# Mutating an antibody Fv against tRNA 2-thiouridine synthesizing protein A

The target, from Aquisalimonas, possibly one domain of the protein: MTSHFDRELDVTGLNCPLPILRTKRELVRMDAGQVLRVMATDPHAVIDFLAFTEKTANRMVDYWDTDGIYYFLVEKAD

The starting Fv: VH: EVQLVESGGNLVQPGGSLRLSCEVSGFTFSSYAMSWVRQAPGQGLEWLSIIYVRGHTYYAESVKDRFTISRPDSKNTLYLQMNSLRAEDTGTYFCARHSIRLLRAMDVWGQGTTVTVSS VL: DIQMTQSPSSLSASVGDRVTITCQASQDIYILLNWYQQKPGKAPKLLIYGASNLHTGVSSKFSGSGSGTHFTLTISSLQPEDIATYYCQQGLRGPYSFGGGTKVEIK

Co-folded model of the target and the binder:
């Protein structure tokens, strides 16, 4: 098992829309094909991240939840 | 054609162990999260466990520490190792594929394999 | 854990009737609610995902609505092939719990 990622972003404690906005900002600074792991506590992040990756070319590699934290692995689009 | 085929269901005694298999075909197995769901005779559906694309797992409390979900590399097969089986584990076990594009809904299901735990 | 309560647990209706099944979540799940159909002796089949989106190949007689904690599944004109048990399921976070099911029969 591996959760390979190139950058990590901790947005725990932040509420909608901050988790997705901070994620978009971080992705701008990343190279195509790199993976960002995002950690959030706001359950609305699930909606925001699923919608974001559906509407853009950025790919949800994986997402899971444990102990009140939602993890998203987002791959920057080519 | 996308298919999931479960196998390994059997009659076992309480305290016994059993390994269920779910063979997948028609899609890139490594790109999808997978779950096991069971149904006791005459009862509703009970979600048991998920294994995510990168191998993280989550379990329903009723099976945590007794069941282990796995998806070994190089095999198109999902497994459920069931230990310390109890009478209440009797039922039909389905594997299912989650689709992120469908908001994590389980869009493909196998036909199920039956486990009976009885003295 | 998020609890899902379905009602009614069973119903019997005539051919052609409009049927409505409800599902209630113990906490806000936004639109992350799925509906499945299970015919006797068969595996479940996805009907609706994300509260209101019809899955590919599913008849348009099925529709879903709701958000937050209250959701409905409607069958616009009940037919013999719709005899099944219907389940809701939340997809927000683990455990990804199902409702108790609604068994639909023809009078």
């Amino acid at each position: 098992m591996t959760s390979h990622f190139d950058r990590e972003l901790d947005v725990t404690g932040l509420n909608c829309p901050l988790p997705i906005l901070r994620t978009k900002r971080e992705l701008v600074r990343m190279d195509a094909g790199q993976v960002l792991r995002v950690m959030a506590t706001d359950p609305h992040a699930v909606i925001d991240f699923l919608a974001f990756t559906e509407k853009t070319a950025n790919r949800m590699v994986d997402y899971w939840d444990t102990d009140g934290i939602y993890y998203f692995l987002v791959e920057k689009a080519d | 054609e996308v298919q999931l085929v479960e196998s390994g269901g059997n009659l076992v005694q309480p305290g016994g162990s059993l390994r269920l298999s779910c063979e997948v075909s028609g899609f890139t197995f490594s790109s999808y999260a997978m779950s096991w769901v069971r149904q006791a005779p005459g009862q509703g559906l009970e979600w048991l466990s998920i294994i995510y694309v990168r191998g993280h797992t989550y379990y329903a409390e009723s099976v945590k520490d007794r069941f282990t979900i796995s998806r070994p590399d190089s095999k198109n097969t999902l497994y459920l190792q069931m230990n310390s089986l109890r009478a209440e584990d009797t039922g039909t076990y389905f594997c299912a594929r989650h689709s992120i594009r469908l908001l994590r809904a389980m869009d493909v299901w196998g036909q199920g394999t039956t486990v009976t735990v009885s003295s | 854990d998020i609890q899902m309560t379905q009602s009614p647990s069973s119903l019997s209706a005539s051919v052609g009737d409009r049927v409505t099944i409800t599902c209630q979540a113990s906490q806000d799940i936004y639109i992350l609610l799925n509906w499945y159909q299970q015919k006797p002796g068969k595996a479940p089949k996805l009907l609706i995902y994300g509260a209101s989106n019809l899955h590919t190949g599913v008849s348009s007689k099925f529709s879903g609505s709701g958000s937050g904690t209250h959701f409905t599944l409607t069958i616009s004109s009940l037919q013999p092939e719709d005899i099944a048990t219907y389940y809701c399921q939340q997809g927000l976070r683990g455990p990804y719990s199902f409702g108790g099911g609604t068994k639909v029969e023809i009078k």

The site joined a helical patch (Pro43, His44, Val46, Ile47, Leu50) to a strand running from Met60 to Asp65, with Tyr70, Leu73 and Ser3 nearby. The light chain covered most of the helix, and the heavy chain most of the strand. Binder residues carry H: or L: and are numbered sequentially along each chain; target residues have no prefix. All structures and binding effects here were computed, not measured, and may be mistaken.

## H:R104L/L:G94I

H:Arg104 in CDR-H3 lay against Tyr63, and L:Gly94 in CDR-L3 hydrogen-bonded to Asp65 through its backbone. The variant was predicted to bind less tightly than the start. Both contacts survived, and the isoleucine added packing on Asp65, but hydrophobic side chains may have suited this acidic strand poorly.

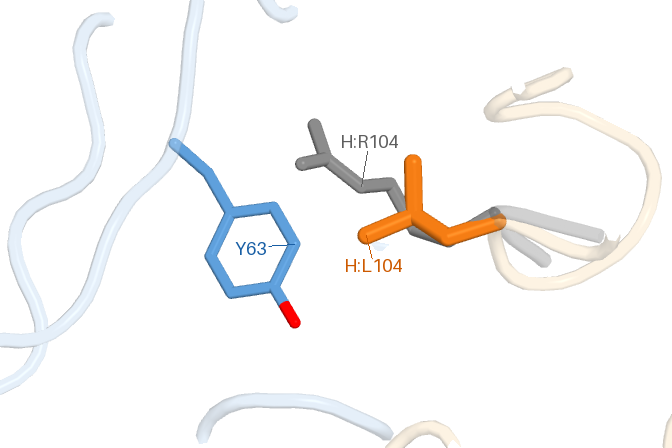
H:R104L beside Tyr63, with the old side chain gray, the new one orange and target residues blue. These views use one predicted model apiece and draw its polar contacts as dashes; some don't hold up in repeat predictions, and the text doesn't count them.

## H:F29L/L:G94T

H:Phe29 had no steady target contact, and L:Gly94 offered Asp65 only its backbone. Predicted binding rose, making this the best design so far. Threonine kept the backbone bond and added packing and a side-chain hydrogen bond to Asp65. Elsewhere, H:Arg104 gained a salt bridge with Asp62. The hydroxyl, which isoleucine lacks, was a plausible cause, though H:Leu29 could have helped indirectly.

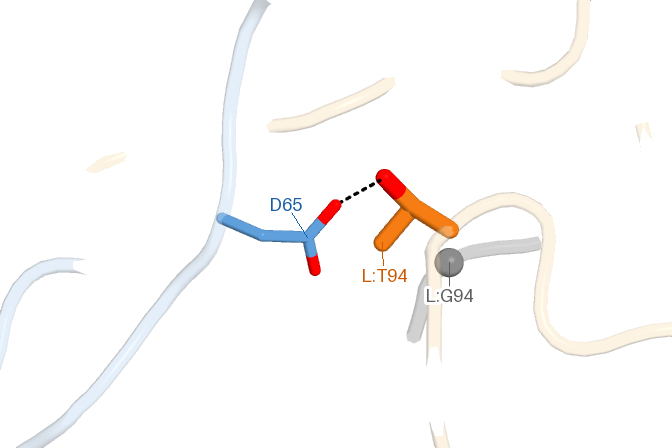
L:G94T beside Asp65.

## H:R104E/L:L92F

H:Arg104 now held Asp62 and the Tyr63 backbone, while L:Leu92 touched Pro43 and Val46 and bonded to Tyr70 through its backbone. Together the mutations strongly disfavored modelled binding. The hydrophobic contacts remained, but all those polar links disappeared. Glutamate probably repelled Asp62.

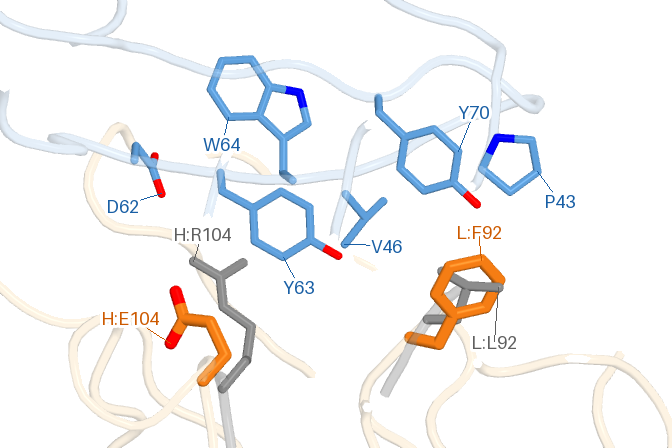
L:L92F and H:R104E with Pro43, Val46, Asp62, Tyr63 and Tyr70.

## H:I100L/L:L92Y

H:Ile100 rested on Met60 and Tyr63, and L:Leu92 on Pro43 and Val46. This pair rendered the binder far less potent in prediction. H:Leu100 lost Met60, L:Tyr92 lost Val46, and L:Leu32 left Ile47, suggesting that side-chain shape mattered as well as hydrophobicity.

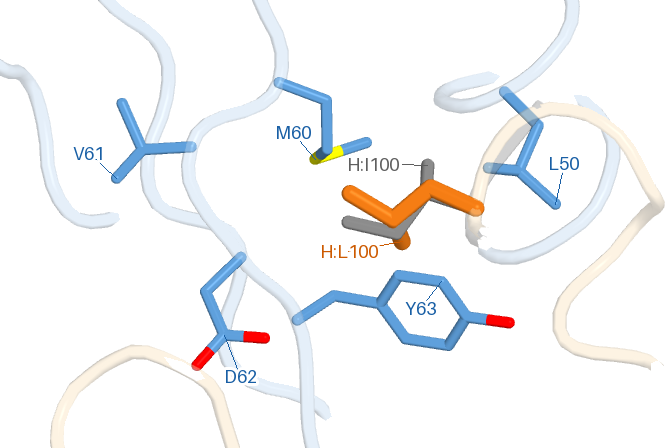
H:I100L near Met60 and Tyr63.

## H:H56T/L:R93Y

H:His56 touched Met1 and Trp64 and hydrogen-bonded to Ser3; L:Arg93 hydrogen-bonded to Tyr70. Following these mutations, the target was expected to be bound much more weakly. Threonine kept only Trp64. Tyrosine lay against Pro43 and Tyr70, but L:Leu32 lost Ile47 and L:Leu92 lost Val46, so the ring may have disturbed its neighbors' fit.

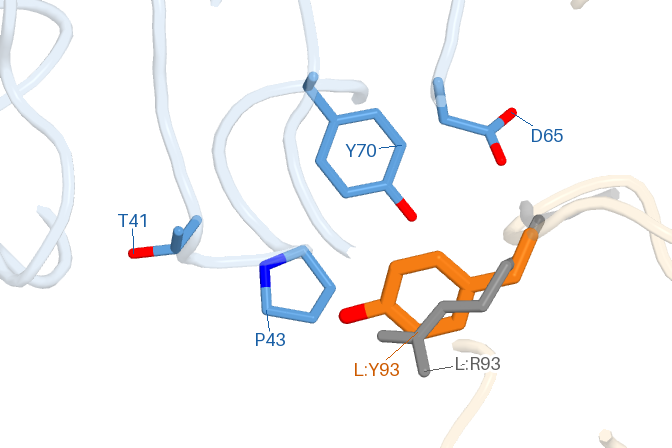
L:R93Y near Pro43 and Tyr70.

## L:Y30D/L:L92V

L:Tyr30 in CDR-L1 covered Pro43, His44 and Ile47, beside L:Leu92 on Pro43 and Val46. The variant was predicted to bind far less tightly than the best design so far. Aspartate hydrogen-bonded to His44, but neither smaller residue reached Pro43, and valine missed Val46. The Asp62 salt bridge also broke. A new hydrogen bond apparently could not repay these losses.

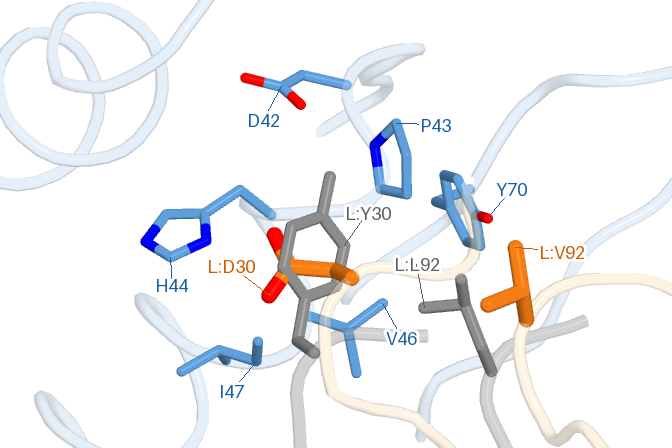
L:Y30D and L:L92V with Pro43, His44, Val46 and Ile47.

## H:H56K/H:L103F

H:His56 contacted Met1, Ser3 and Trp64, and H:Leu103 contacted Leu50. Predicted binding stayed about level, and the variant was not kept. Lysine retained only Trp64, while phenylalanine still met Leu50. Unless the effects cancelled, the Ser3 bond was dispensable.

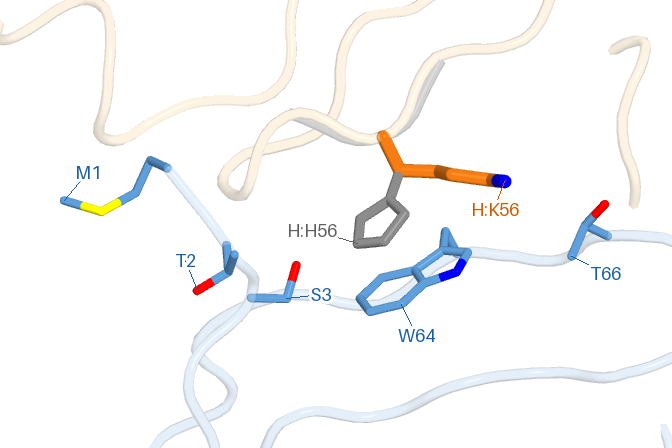
H:H56K near Met1, Ser3 and Trp64.

## H:H56Q/L:G91A

H:His56 still sat among Met1, Ser3 and Trp64, whereas L:Gly91 made no steady contact. The pair favored modelled binding and became the best design so far. Glutamine kept only Trp64, alanine grazed Tyr63, and H:Tyr52 and H:Ile100 closed onto Asp62, although H:Arg54 lost its backbone bond there. Alanine may have steadied CDR-L3, but its effect was not isolated.

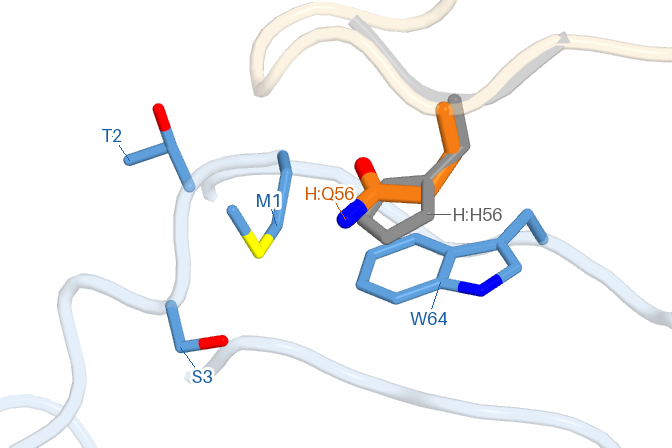
H:H56Q near Met1, Ser3 and Trp64.

## H:R101G/H:L103T

H:Arg101 only brushed Glu54, and H:Leu103 leaned on Leu50. These mutations left the binder far less potent by prediction. Threonine lost Leu50, which the glycine merely skimmed, and H:Tyr52 and H:Ile100 withdrew from Asp62. Lost hydrophobic contact and a more flexible CDR-H3 were both possible causes.

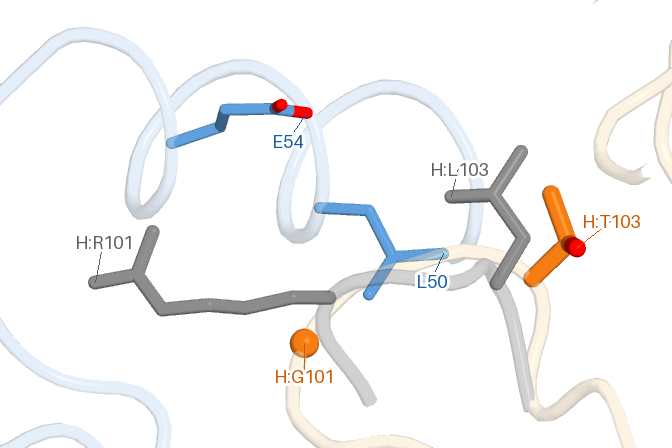
H:L103T and H:R101G near Leu50 and Glu54.

## H:A33G/L:Y30H

H:Ala33 lightly touched Asp62, and L:Tyr30 spanned Pro43, His44 and Ile47. With both replaced, the target was expected to be bound less well. Glycine made no steady contact, and H:Tyr52 and H:Ile100 again left Asp62. Histidine, like aspartate earlier, missed Pro43, hinting that the larger ring was needed.

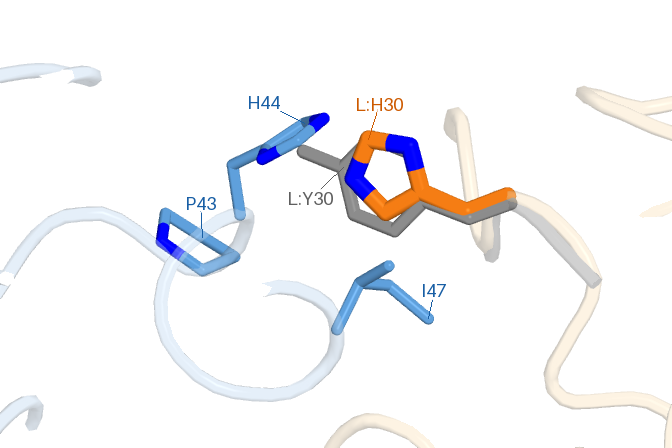
L:Y30H with Pro43, His44 and Ile47.

## H:V53L/H:R104T

H:Val53 in CDR-H2 met Asp62 through packing and a backbone bond; H:Arg104 held Asp62 and Tyr63. The variant was predicted to bind much less tightly. Leucine preserved valine's contacts. Threonine touched Leu50 and Tyr63 but gave up the salt bridge and the hydrogen bond, probably the larger cost.

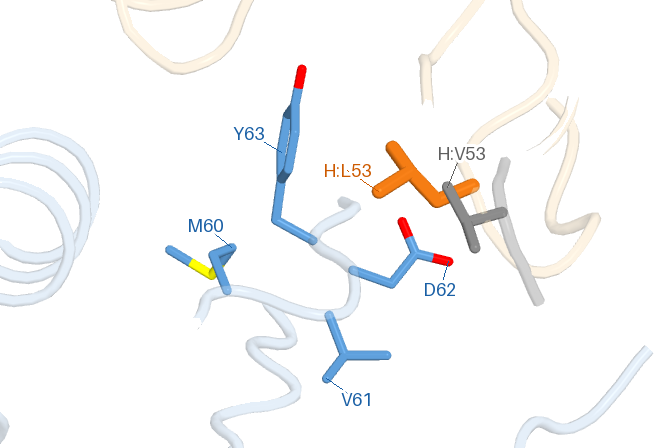
H:V53L beside Asp62.

## H:Q56N/H:R104Q

H:Gln56 lay on Trp64, and H:Arg104 linked Asp62 with Tyr63. Predicted binding fell sharply. The pose shifted: asparagine bonded to Thr2 and Asp62, while H:Tyr52 left Tyr63 and Trp64. Glutamine at H:104 kept only packing on Tyr63, so polarity without arginine's charge and reach seemed insufficient.

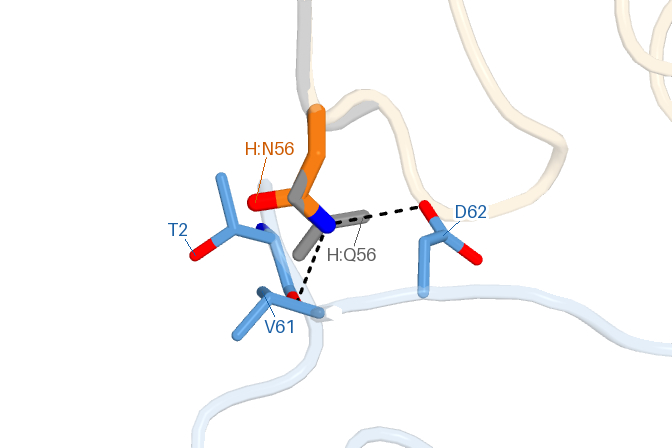
H:Q56N near Thr2 and Asp62, with the old binder laid onto the new pose.

## H:R54K/L:T94Q

H:Arg54 bonded to the His4 backbone and touched His4, Val61 and Leu73; L:Thr94 gripped Asp65. The combination strongly disfavored computed binding. Lysine traded His4 and Val61 for Asp62, and glutamine kept only the backbone bond to Asp65. The longer amide apparently could not stand in for threonine's hydroxyl, though lysine may have shared the cost.

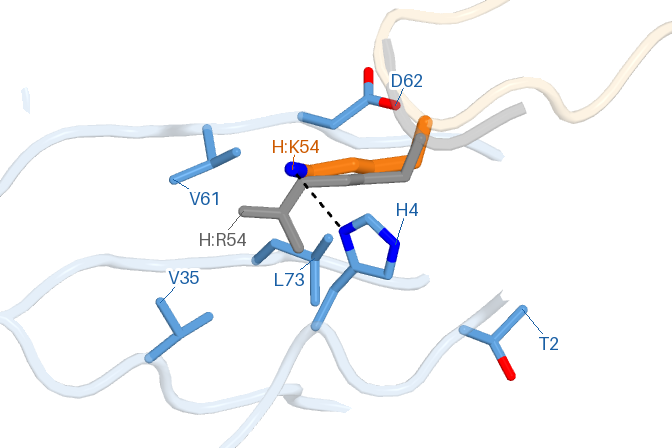
H:R54K near His4, Val61, Asp62 and Leu73.

## H:V53I/H:R54A/H:Y58S/H:R101K

H:Val53 held Asp62, H:Arg54 reached His4, Val61 and Leu73, H:Tyr58 had no steady contact, and H:Arg101 skimmed Glu54. These mutations made the binder more potent in prediction, giving a new best design so far. Isoleucine kept valine's contacts, while alanine nestled against Ser3, Asp62 and Trp64 and bonded to Asp62 through its backbone. Serine and lysine made no steady contact, and L:Ile31 gained Ile47. A small residue may have let CDR-H2 sit closer, but no mutation could be credited alone.

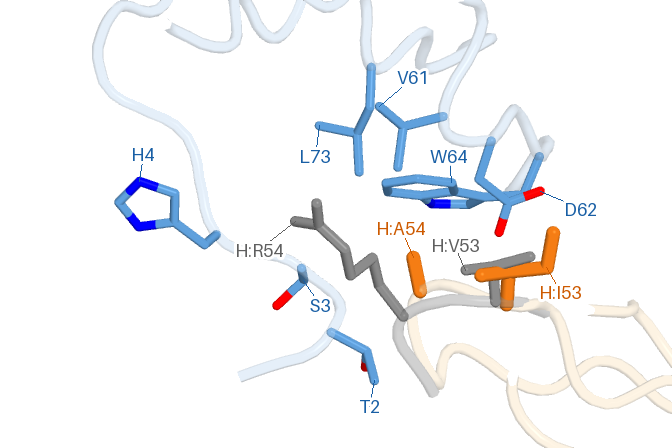
H:R54A and H:V53I with Ser3, His4, Asp62, Trp64 and Leu73.

## H:Y52N/H:I53L/L:L32V/L:R93Y

H:Tyr52 touched Trp64, H:Ile53 held Asp62, L:Leu32 covered Val46 and Ile47, and L:Arg93 lay along Tyr70. After these mutations, the target was expected to be bound far more weakly. Asparagine met Asp62 and Trp64, leucine kept Asp62, and tyrosine added Pro43. However, valine lost Val46 and L:Ile31 left Ile47. Thinner helix coverage and the missing ring at H:52 may both have counted.

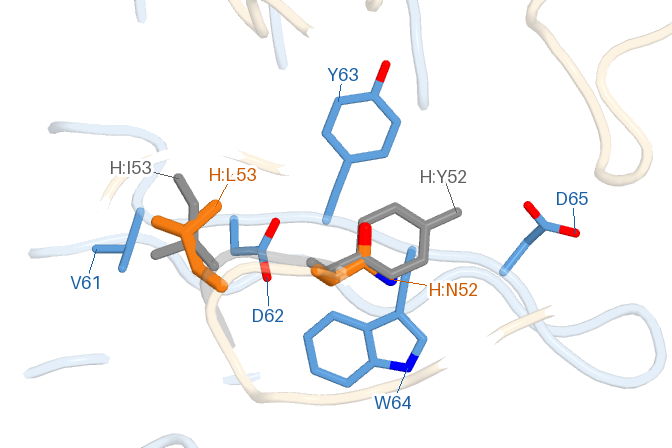
H:I53L and H:Y52N near Asp62 and Trp64.

## H:Y52L/L:Y30S

H:Tyr52 rested on Trp64, and L:Tyr30 on Pro43, His44 and Ile47. The variant was predicted to bind far less tightly than the best design so far. Leucine still met Trp64, but H:Ala54 no longer did, and serine kept just a faint touch on Ile47. Uncovering the helix was the likeliest explanation.

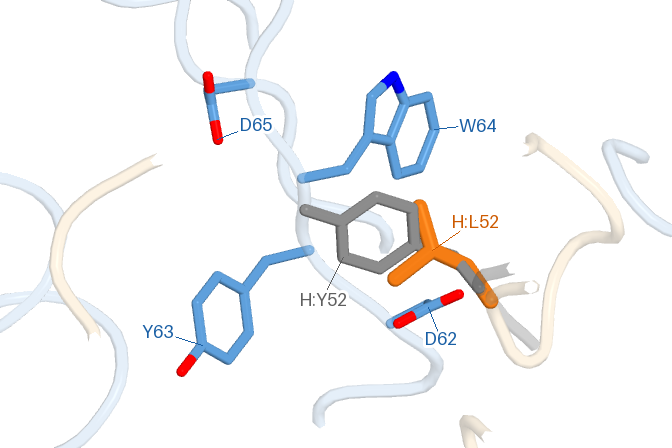
H:Y52L near Trp64.

## The best design overall

The best design carried H:F29L/H:V53I/H:R54A/H:H56Q/H:Y58S/H:R101K/L:G91A/L:G94T. It was predicted to bind far better than the start, with a confidently modelled interface.

Its sequence: VH: EVQLVESGGNLVQPGGSLRLSCEVSGFTLSSYAMSWVRQAPGQGLEWLSIIYIAGQTSYAESVKDRFTISRPDSKNTLYLQMNSLRAEDTGTYFCARHSIKLLRAMDVWGQGTTVTVSS VL: DIQMTQSPSSLSASVGDRVTITCQASQDIYILLNWYQQKPGKAPKLLIYGASNLHTGVSSKFSGSGSGTHFTLTISSLQPEDIATYYCQQALRTPYSFGGGTKVEIK

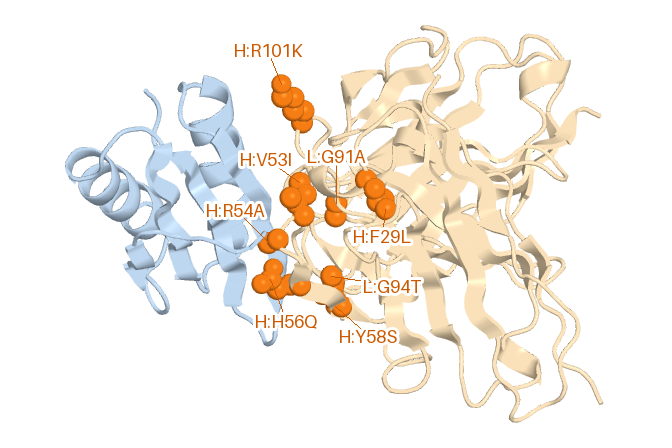
The final complex, with the target pale blue, the binder pale orange and side chains that differ from the start as orange spheres.

## What the target wants from a binder

Because mutations always came in groups, these preferences are inferences. On the helix, the predictions favored broad hydrophobic cover: tyrosine at L:30 and leucines at L:32 and L:92, over Pro43, His44, Val46 and Ile47.

Along the strand, they favored well-placed partners for the acids: arginine at H:104 for Asp62, backbone bonds to Asp62 from a β-branched H:53 and a small H:54, and threonine at L:94 for Asp65. Around these, H:Ile100 covered Met60 and Tyr63, H:Tyr52 and H:Gln56 met Trp64, and L:Arg93 lay along Tyr70.

The predictions argued against replacing H:Arg104, especially with an acid, shrinking L:Tyr30, H:Tyr52 or H:Leu103, and putting aromatic rings at L:92 or L:93. New hydrogen bonds did not rescue variants that gave up established packing.